# Swapping residues in an antibody against a YfiR family protein

The target is a YfiR family protein from Flavobacteriales, and the binder is an antibody Fv, made of heavy and light variable domains.

Target sequence: MYNKFKISFLLGLVILFKSSITFSQMDPAKALKMKMKGMYLYQFAKNVYWPSDYNTGDFSVGIFGSKDLFNLLNTTFKDKVTGSQKIVWDFYETASDIKDCHLLFVCKEETNMISKVTKLIKQKTLLVTELADISNSSSSMINLLYVNSRLRYQLNKSESEKNNFKFKQKFADLAYSKI

Starting binder: VH: QVQLVQSGAEVKKPGSSVKVSCKASGYTFTDYNIHWVRQAPGQGLEWIGYIYPDDGDTEYNQKFKDKATITADESTNTAYMELSSLRSEDTAVYYCAREELFVLYWGQGTLVTVSS VL: DIQMTQSPSTLSASVGDRVTITCSASSSNFLVHWYQQKPGKAPKLLIYTIEFLASGVPARFSGSGSGTEFTLTISSLQPDDFATYYCHQDYRNRLTFGQGTKVEVK

Predicted structure:
């Protein structure tokens, strides 16, 4: 009885320990890349002059395409605010799941869906993309990309201004490129 | 495991030159910038410049533009910094550092002493 | 080029103290980081992009700021925290460091 109980407990503990190690052993380089994307999304929220009707309630940021990115942002950035607005993170697995939000990030894995996404959000949402270059989509307002393994951003000022989103000048000055 | 291992301490006379090496391991050498930073005795950190080993692109702090030359050798995964026309004020610890996402990961440092 | 100015240059403190170090940049930025350096050692990253704690760094360290003003705080100083601290920024691919703040035993 005692030996069988100990063996069962040890086997259960080993399984739980392996499972815990697997979840807690996310590749640090991958985690850093996701945290840096979150930092940029957070800075984008803080560095846009939003229309006045966007300044009430929670500030919503939609993540389309990466559950891992959403989970990391929703834990690491859960207490972040922009002005008086709490930032809330939402996950969209498919384009049909997308709801109204202030800022939508289309992950690299879903870049082929940008045309469909643009039709769904129309002119209500700041569109952030992960394209090889911002010129690959006329609808992207901010694009994240890697340059020499540095995460940088590109701006489409005219497209964002058509949607009544204006970038703060000092933030625009730090962009890798602008069109 | 990412490692940057620098060459050993150097003692040089004024007017000479020195070439400090920084051997990288544990990552793809050509994918990341290598920066050089110096620290004179009792002083703060000063950025010298960087190289992107993939294409040899460099950028320098204007203070060091005529003093330092940064190169890289892909075949040995090694970055180099050569300091020319050494003066006593060039006495410092020189660090190489790998940049990832605007964050520096440092080598152990190389003391260069310039004395008559 | 961008200048970073740290204050104070030297700070005497006891274990358990709340320590605050400030850094002022000549131009607005958010790519601002904090490093810890102990004698004879390379600098170690503490905080990246103003407020995000680096992996393995104790929670007593925190960063804050916006625009041109940034702060590193140690909520309850520990013996391991006696070191020199540097703010650092990337402005358009050019790097600068503050002059450093030495935190030493009272």
């Amino acid at each position: 009885m005692y030996n069988k109980f100990k063996i069962s407990f040890l086997l259960g503990l080993v399984i739980l320990f392996k499972s815990s190690i697997t979840f807690s052993q996310m590749d640090p380089a991958k985690a850093l890349k996701m945290k840096m994307k979150g930092m940029y999304l957070y800075q984008f929220a803080k560095n846009v002059y939003w229309p006045s009707d966007y300044n009430t309630g929670d500030f919503s940021v939609g993540i389309f395409g990466s559950k891992d990115l959403f989970n990391l942002l929703n834990t690491t950035f859960k207490d972040k605010v922009t002005g008086s607005q709490k930032i809330v993170w939402d996950f969209y697995e498919t384009a049909s799941d997308i709801k109204d939000c202030h800022l939508l990030f289309v992950c690299k894995e879903e870049t082929n869906m940008i045309s469909k996404v643009t039709k769904l959000i129309k002119q209500k949402t700041l569109l952030v993309t992960e394209l090889a270059d911002i010129s690959n989509s006329s609808s992207s307002m901010i694009n994240l990309l890697y340059v020499n393994s540095r995460l940088r951003y590109q701006l489409n000022k005219s497209e964002s201004e058509k949607n009544n989103f204006k970038f703060k000048q000092k933030f625009a000055d730090l962009a890798y490129s602008k069109i | 495991q990412v490692q940057l291992v620098q060459s050993g301490a150097e003692v040089k006379k004024p007017g000479s030159s020195v070439k400090v090496s920084c051997k990288a391991s544990g990552y793809t050498f050509t994918d990341y910038n290598i920066h050089w930073v110096r620290q004179a005795p009792g002083q703060g950190l000063e950025w010298i410049g960087y190289i992107y080993p993939d294409d040899g692109d460099t950028e320098y702090n204007q203070k060091f533009k005529d003093k330092a030359t940064i190169t890289a050798d892909e075949s040995t995964n090694t970055a180099y910094m050569e300091l020319s026309s050494l003066r006593s004020e060039d006495t410092a610890v020189y660090y190489c550092a790998r940049e990832e996402l605007f964050v520096l990961y440092w080598g152990q440092g190389t003391l260069v002493t310039v004395s008559s | 080029d961008i200048q970073m100015t740290q204050s104070p240059s030297t700070l005497s403190a006891s274990v358990g103290d709340r320590v605050t170090i400030t850094c002022s940049a000549s131009s607005s930025n958010f790519l601002v980081h904090w490093y810890q350096q102990k004698p004879g050692k390379a600098p170690k990253l503490l905080i990246y992009t103003i407020e995000f704690l680096a992996s393995g760094v104790p929670a007593r360290f925190s960063g804050s700021g916006s625009g041109t003003e940034f702060t590193l705080t140690i909520s309850s100083l520990q013996p391991d925290d006696f070191a020199t601290y540097y703010c650092h920024q990337d402005y358009r691919n050019r790097l600068t460091f503050g002059q450093g703040t030495k935190v030493e035993v009272k």

The site combines helices bearing Leu32, Lys33, Met36, Met39 and Leu174 with a loop and strand running from Asn148 to Tyr153. Binder residues take H: for the heavy chain or L: for the light, while target residues have no prefix. Numbering is sequential along each chain rather than by an antibody scheme.

Nothing here is measured; every structure and effect is a prediction. Each step makes one or more swaps in the parent, the best design so far.

## 1. H:V103I

H:Val103, in CDR-H3, has no consistent contact with the target. What does the slightly larger isoleucine do?

Result: The swap is predicted to be helpful and gives the new parent. H:Ile103 rests against Leu32, probably because its extra carbon brings two hydrophobic side chains within reach. Meanwhile H:Phe102 loses its packing with Tyr40, as does L:Asn93 with Arg150.

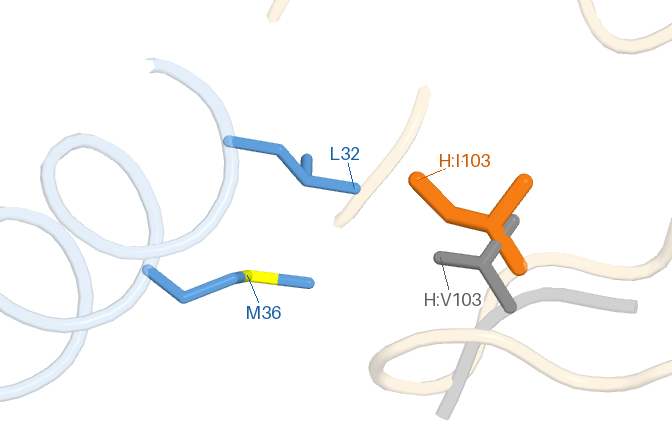
H:V103I near Leu32 and Met36, with the old side chain gray, the new one orange and target residues blue. Only one of the repeated predictions is pictured each time, with dashes for its possible hydrogen bonds; the text goes by what most predictions agree on, which may be fewer bonds.

## 2. L:E51Y/F52Q/L95F

In CDR-L2, L:Glu51 hydrogen-bonds to Tyr42 and forms a salt bridge with Lys80, while L:Phe52 lies against Met39, Tyr42, Phe77 and Lys80. L:Leu95 grazes Arg150. What if they become tyrosine, glutamine and phenylalanine?

Result: The combination is predicted to be very harmful, and the parent stays. No reliable bound arrangement emerges, so the new contacts are unknown. Losing a charge pair and an aromatic surface together is a plausible cause.

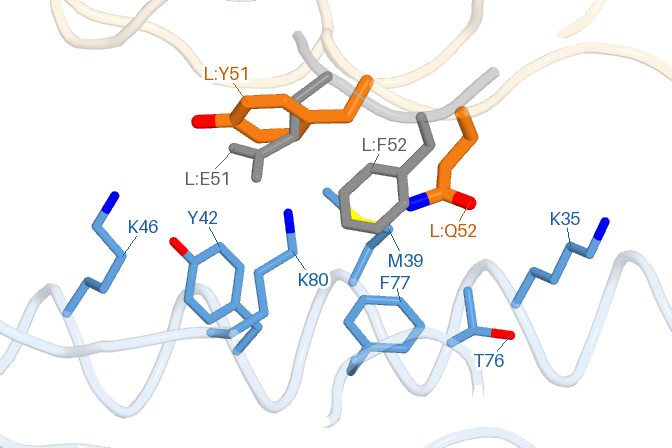
L:E51Y/F52Q with target Met39, Tyr42, Phe77 and Lys80.

## 3. H:F102D

The ring of H:Phe102, in CDR-H3, leans on Met36. How does a small, acidic aspartate fare there?

Result: Predicted to be very helpful, this swap is carried forward. H:Asp102 forms a salt bridge with Arg152, although H:Glu99 loses its bridge to Arg150 and L:Asn93 its hydrogen bond to Arg152. A carboxylate seems to suit this arginine-bearing strand better than a hydrophobic ring.

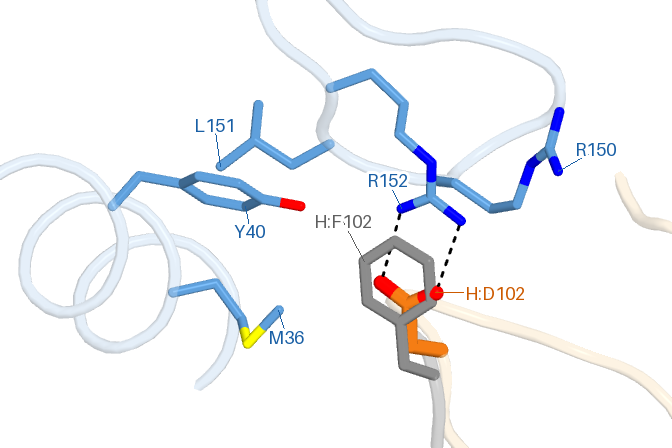
H:F102D with target Met36, Tyr40, Arg150 and Arg152.

## 4. L:R92K

L:Arg92, in CDR-L3, hydrogen-bonds to the backbone of Asp173. What happens with lysine, which is also positive?

Result: The swap is predicted to be harmless but brings no gain, so the parent stays. L:Lys92 only brushes Asp173 and Leu174, suggesting that the hydrogen bond contributes little.

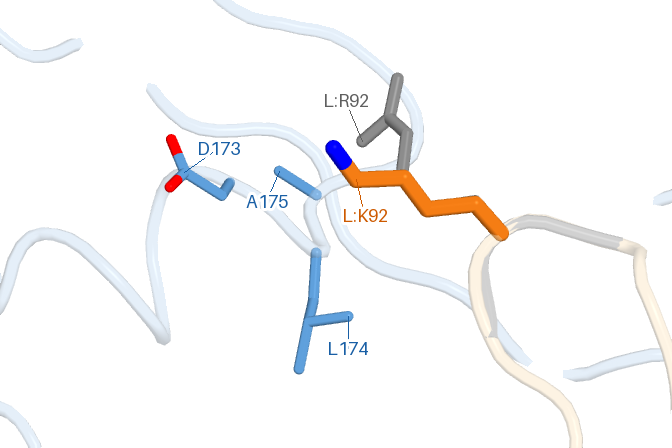
L:R92K beside target Asp173, Leu174 and Ala175.

## 5. H:E100L

H:Glu100, in CDR-H3, makes only glancing contact with Ala29 and Ser149. What comes of a hydrophobic leucine here?

Result: Leucine is predicted to be harmful and is dropped. It does settle against Ala29 and Leu32, and H:Leu101 gains contact with Arg150 and Leu151. Near so many basic target residues, the lost negative charge may be worth more than the added packing.

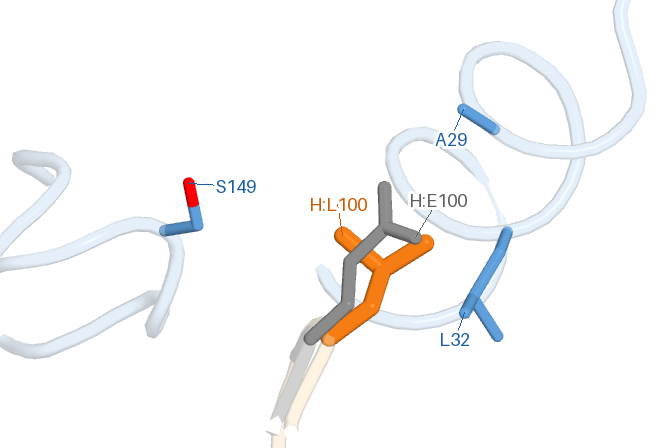
H:E100L with target Ala29, Leu32 and Ser149.

## 6. H:D55N

H:Asp55, in CDR-H2, has no lasting partner on the target. Does neutral asparagine change anything?

Result: This swap is predicted to be harmless, with no benefit, and the parent stands. H:Asn55 finds no partner either, so the charge is probably too far from the target to matter.

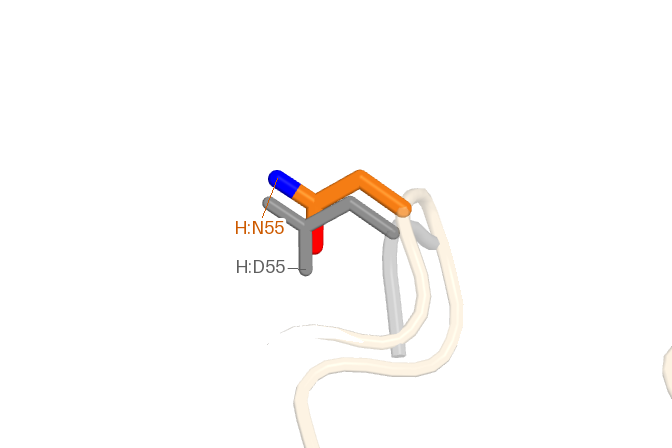
H:D55N, with no target residue near enough to draw.

## 7. H:Y32F

H:Tyr32, in CDR-H1, sits against Ser149. What follows when phenylalanine removes its hydroxyl?

Result: The change is predicted to be neutral and is not kept. H:Phe32 makes the same contact, which suggests that the ring is enough.

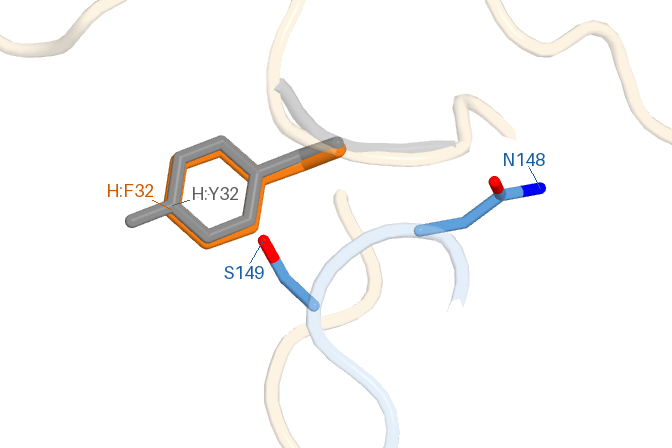
H:Y32F beside target Asn148 and Ser149.

## 8. H:D31E/Y52L/D102N

H:Asp31 hydrogen-bonds through its backbone to Ser149, H:Tyr52 rests on Asn148, and H:Asp102 pairs with Arg152. How do glutamate, leucine and asparagine compare?

Result: Together they are predicted to be very harmful, and none is kept. The first two positions retain their contacts, but H:Asn102 loses the salt bridge and merely skims Arg150. A restored bridge from H:Glu99 to Arg150 and extra packing by H:Leu101 do not compensate. The lost Arg152 pairing is a likely contributor, though this step cannot separate the swaps.

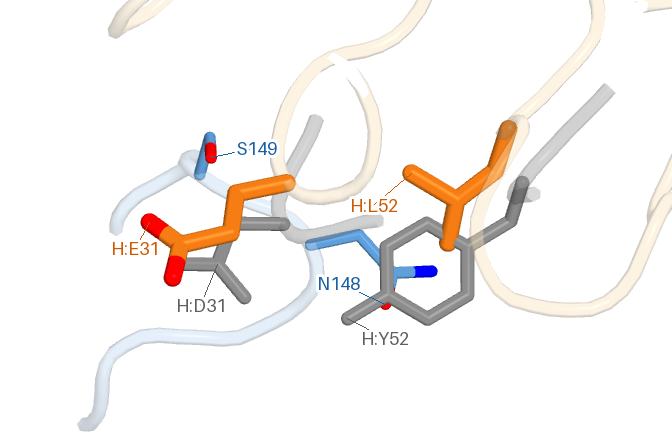
H:D31E/Y52L with target Asn148 and Ser149.

## 9. H:D31Y

H:Asp31, in CDR-H1, meets Ser149 through its backbone. What is the effect of a tyrosine side chain?

Result: Tyrosine is predicted to be very harmful, so aspartate stays. The backbone hydrogen bond survives, and the contacts do not explain the decline. Glutamate here is also part of the setback in step 8, so a short side chain may matter.

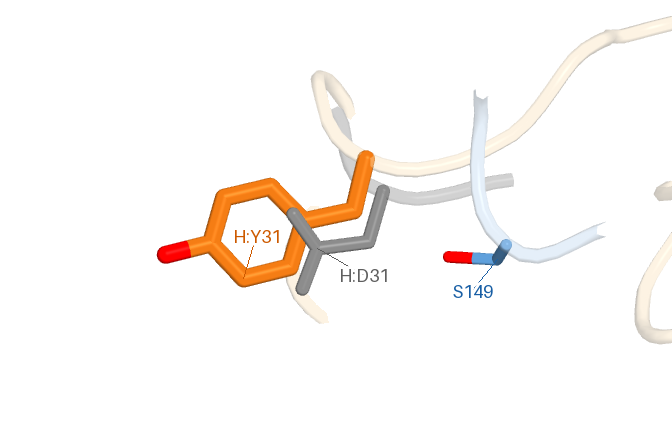
H:D31Y next to target Ser149.

## 10. H:E100F

H:Glu100 still just reaches Ala29 and Ser149. What does an aromatic phenylalanine do in its place?

Result: The swap is predicted to be harmful and is set aside. H:Phe100 lies against Ala29, Leu32 and Lys33. As with leucine, more packing accompanies a poorer design, supporting the idea that this position prefers a charged or polar residue.

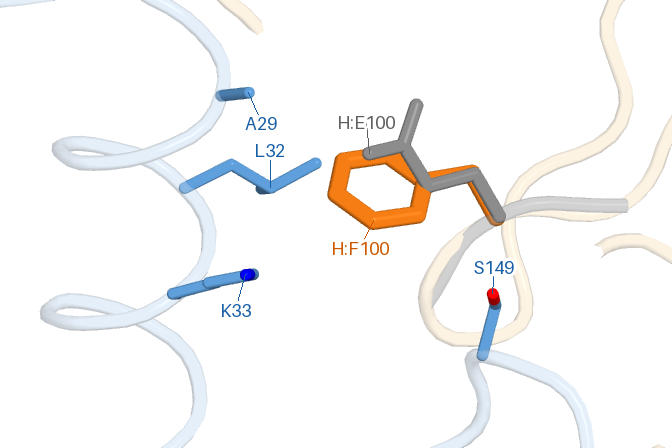
H:E100F with target Ala29, Leu32, Lys33 and Ser149.

## 11. L:N93G

L:Asn93, in CDR-L3, hydrogen-bonds to Arg150. What if glycine takes away its side chain?

Result: Glycine is predicted to be harmless, though no better, and the parent remains. It hardly reaches Arg150. The lost bond may be dispensable because L:Asp90 also engages that arginine.

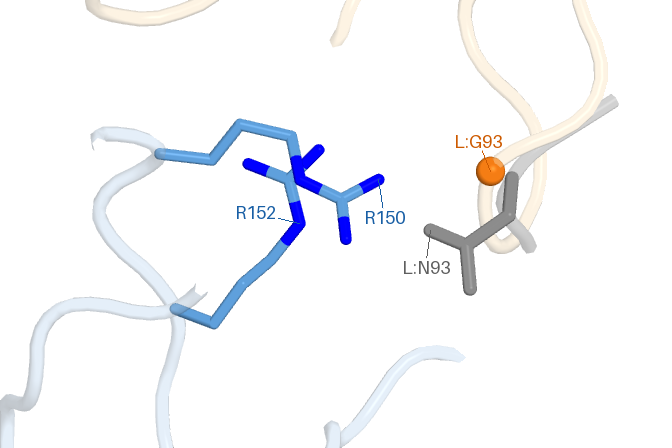
L:N93G near target Arg150 and Arg152.

## 12. H:L101D and L:F52L/R92K

H:Leu101, in CDR-H3, touches Leu32, Lys33, Met36 and Tyr146, and its backbone hydrogen-bonds to that of Ser149. L:Phe52 contacts Met39, Phe77 and Lys80, while L:Arg92 bonds to the Asp173 backbone. What happens with aspartate, leucine and lysine, respectively?

Result: The set is predicted to be helpful, and all three swaps enter the parent. H:Asp101 keeps the backbone bond and its contacts with Leu32 and Lys33. Both it and H:Glu100 form salt bridges with Lys33, and H:Glu99 regains its bridge to Arg150. L:Leu52 sits against Lys35 and Met39, while L:Lys92 both bonds to and rests on Asp173. Better charge matching or a better CDR-L2 fit could be responsible, but no single swap can be credited.

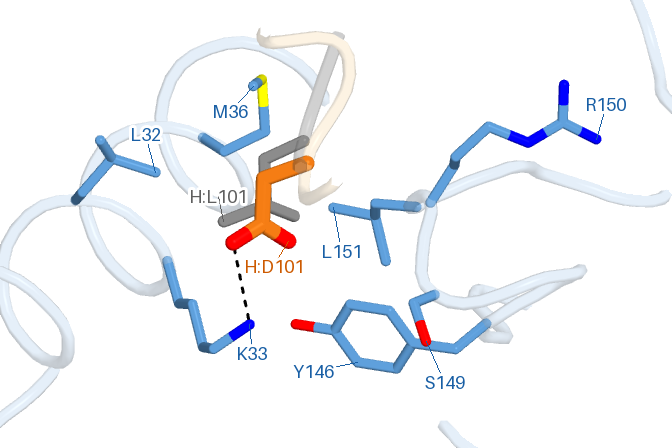
H:L101D with target Leu32, Lys33, Met36, Tyr146 and Ser149.

## 13. L:Y48I

The framework residue L:Tyr48 lies against Leu32 and Met36. How does isoleucine fare there?

Result: Predicted to be neutral, the swap is not adopted. L:Ile48 keeps only Met36, which L:Leu52 now touches too. H:Glu100 loses its Lys33 bridge and H:Asp101 its Leu32 contact. Continued hydrophobic cover of Met36 may be sufficient.

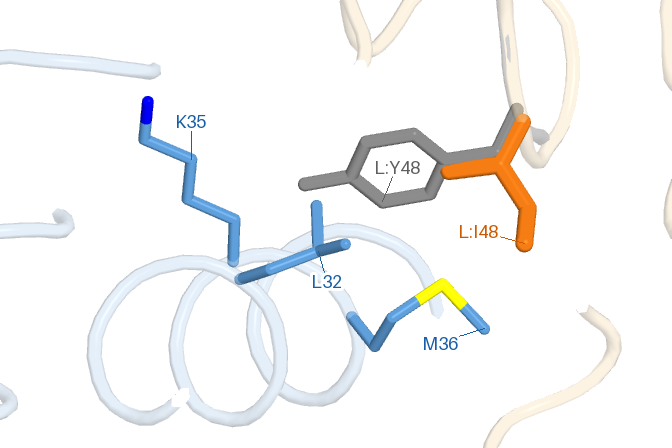
L:Y48I with target Leu32, Lys35 and Met36.

## 14. H:D101N

H:Asp101 pairs with Lys33, touches Leu32 and shares a backbone hydrogen bond with Ser149. What does asparagine, similar in shape but uncharged, do?

Result: It is predicted to be harmless, without improving on the parent, which stays. H:Asn101 keeps the backbone bond and contacts Leu32 and Met36. Both salt bridges to Lys33 disappear, so they seem inessential and are a doubtful explanation for the gain in step 12.

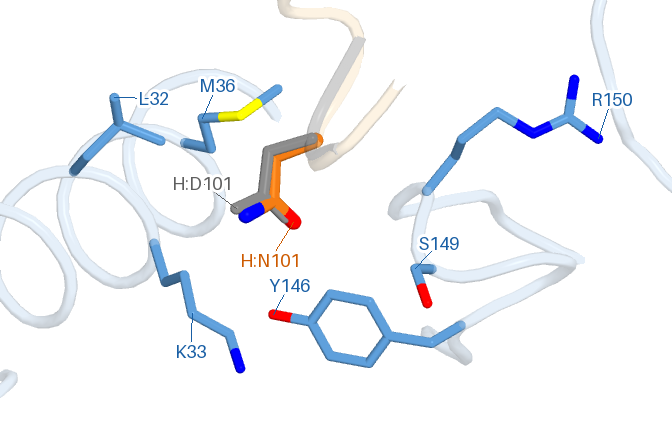
H:D101N with target Leu32, Lys33, Met36 and Ser149.

## 15. L:T49P

L:Thr49, in CDR-L2, rests against Met36. What comes of putting proline there?

Result: Proline is predicted to be very harmful and is discarded. It touches both Met36 and Met39, but L:Tyr48 loses Met36 and L:Lys92 its packing with Asp173. Proline restricts the backbone and lacks an amide hydrogen, so it may distort the loop.

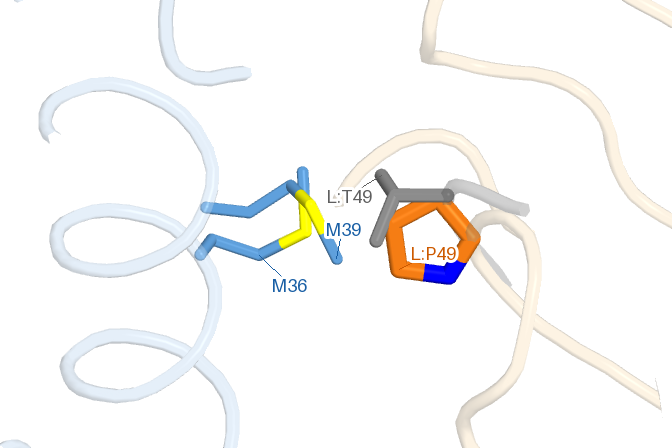
L:T49P beside target Met36 and Met39.

## 16. H:Y52Q and L:Y48F/L52Y

H:Tyr52, in CDR-H2, contacts Asn148. L:Tyr48 covers Leu32 and Met36, and L:Leu52 meets Lys35 and Met39. What if they become glutamine, phenylalanine and tyrosine?

Result: This combination is predicted to be harmful, leaving the parent in place. H:Gln52 adds a hydrogen bond to Asn148, L:Phe48 adds contact with Lys35, and L:Tyr52 lies on Met39 and Phe77. L:Phe30 also gains Met39. However, H:Asn33 loses its hydrogen bond to Asn148, H:Asp101 its packing with Lys33, and L:Leu31 its contact with Tyr40. These losses may outweigh the gains, though no one swap can be blamed.

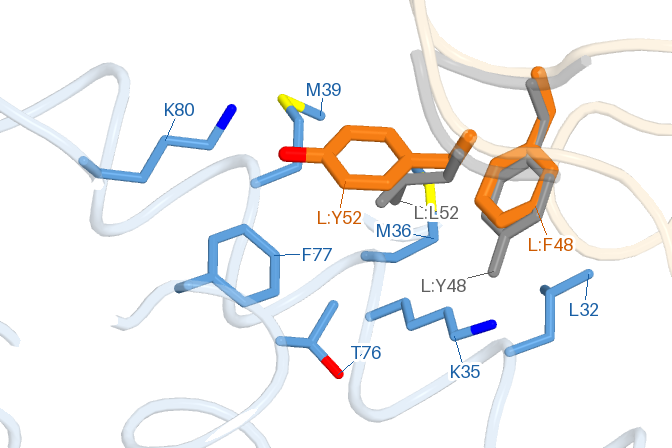
L:Y48F/L52Y with target Leu32, Lys35, Met36, Met39 and Phe77.

## 17. H:Y32W/D102Y/I103G

H:Tyr32 touches Ser149, H:Asp102 pairs with Arg152, and H:Ile103 leans on Leu32. How does the design respond to tryptophan, tyrosine and glycine?

Result: The swaps are predicted to be very harmful together, and the parent is retained. H:Trp32 keeps Ser149, but H:Tyr102 trades the salt bridge for contact with Leu32, and H:Gly103 has no stable partner. Among other shifts, H:Glu100 loses its Lys33 bridge and L:Asn93 regains a hydrogen bond to Arg152. Removing the side chains gained in steps 1 and 3 is a likely cause, and glycine may also loosen CDR-H3.

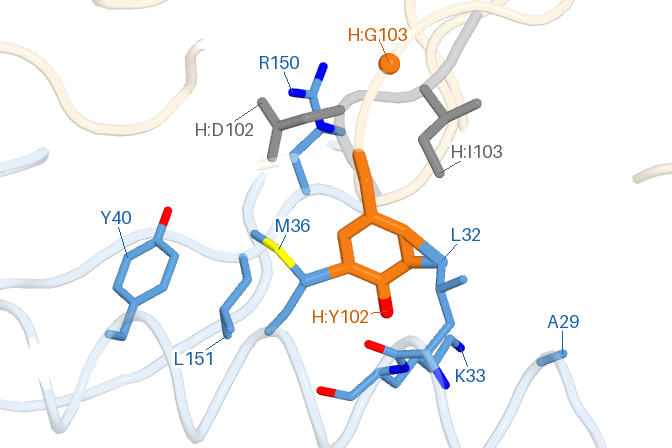
H:D102Y/I103G with target Leu32, Lys33, Met36 and Arg150.

## Which design comes out best?

The best is the design from step 12, carrying H:L101D/F102D/V103I and L:F52L/R92K. It is predicted to be far better than the start, and its interface is modelled with confidence.

Final binder: VH: QVQLVQSGAEVKKPGSSVKVSCKASGYTFTDYNIHWVRQAPGQGLEWIGYIYPDDGDTEYNQKFKDKATITADESTNTAYMELSSLRSEDTAVYYCAREEDDILYWGQGTLVTVSS VL: DIQMTQSPSTLSASVGDRVTITCSASSSNFLVHWYQQKPGKAPKLLIYTIELLASGVPARFSGSGSGTEFTLTISSLQPDDFATYYCHQDYKNRLTFGQGTKVEVK

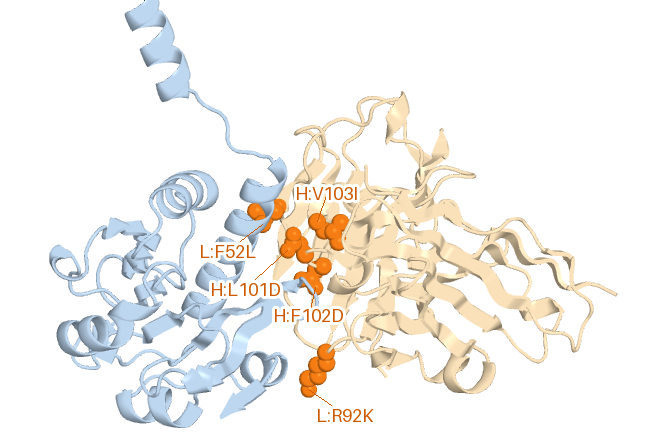
The whole final complex, with the target pale blue, the binder pale orange and side chains that differ from the start as orange spheres.

## What does this target want from a binder?

The predictions favor an acidic CDR-H3 facing the target's basic residues. The clearest case is aspartate at H:102, paired with Arg152. H:Glu99 and L:Asp90 also meet the arginine-bearing strand, though neither is varied. Glutamate at H:100 does better than leucine or phenylalanine, while H:101 accepts aspartate or asparagine, each keeping the backbone bond to Ser149.

Along the helices, the predictions favor hydrophobic packing, most clearly isoleucine at H:103 against Leu32. Tyrosine or isoleucine at L:48 covers Met36, and L:Leu52 covers Met39, though its benefit is not isolated. The unvaried L:Phe30 spans a patch that includes Tyr40, Phe171 and Leu174. Conservative swaps are tolerated at H:32, H:55 and L:92, as is glycine at L:93.

The predictions disfavor tyrosine in place of H:Asp31, proline at L:49, large hydrophobic residues at H:100 and the combined L:E51Y/F52Q/L95F swap. Both combinations that remove H:Asp102 also fare very poorly. Extra contact alone is a weak guide, since several swaps touch more of the target yet give a worse predicted design.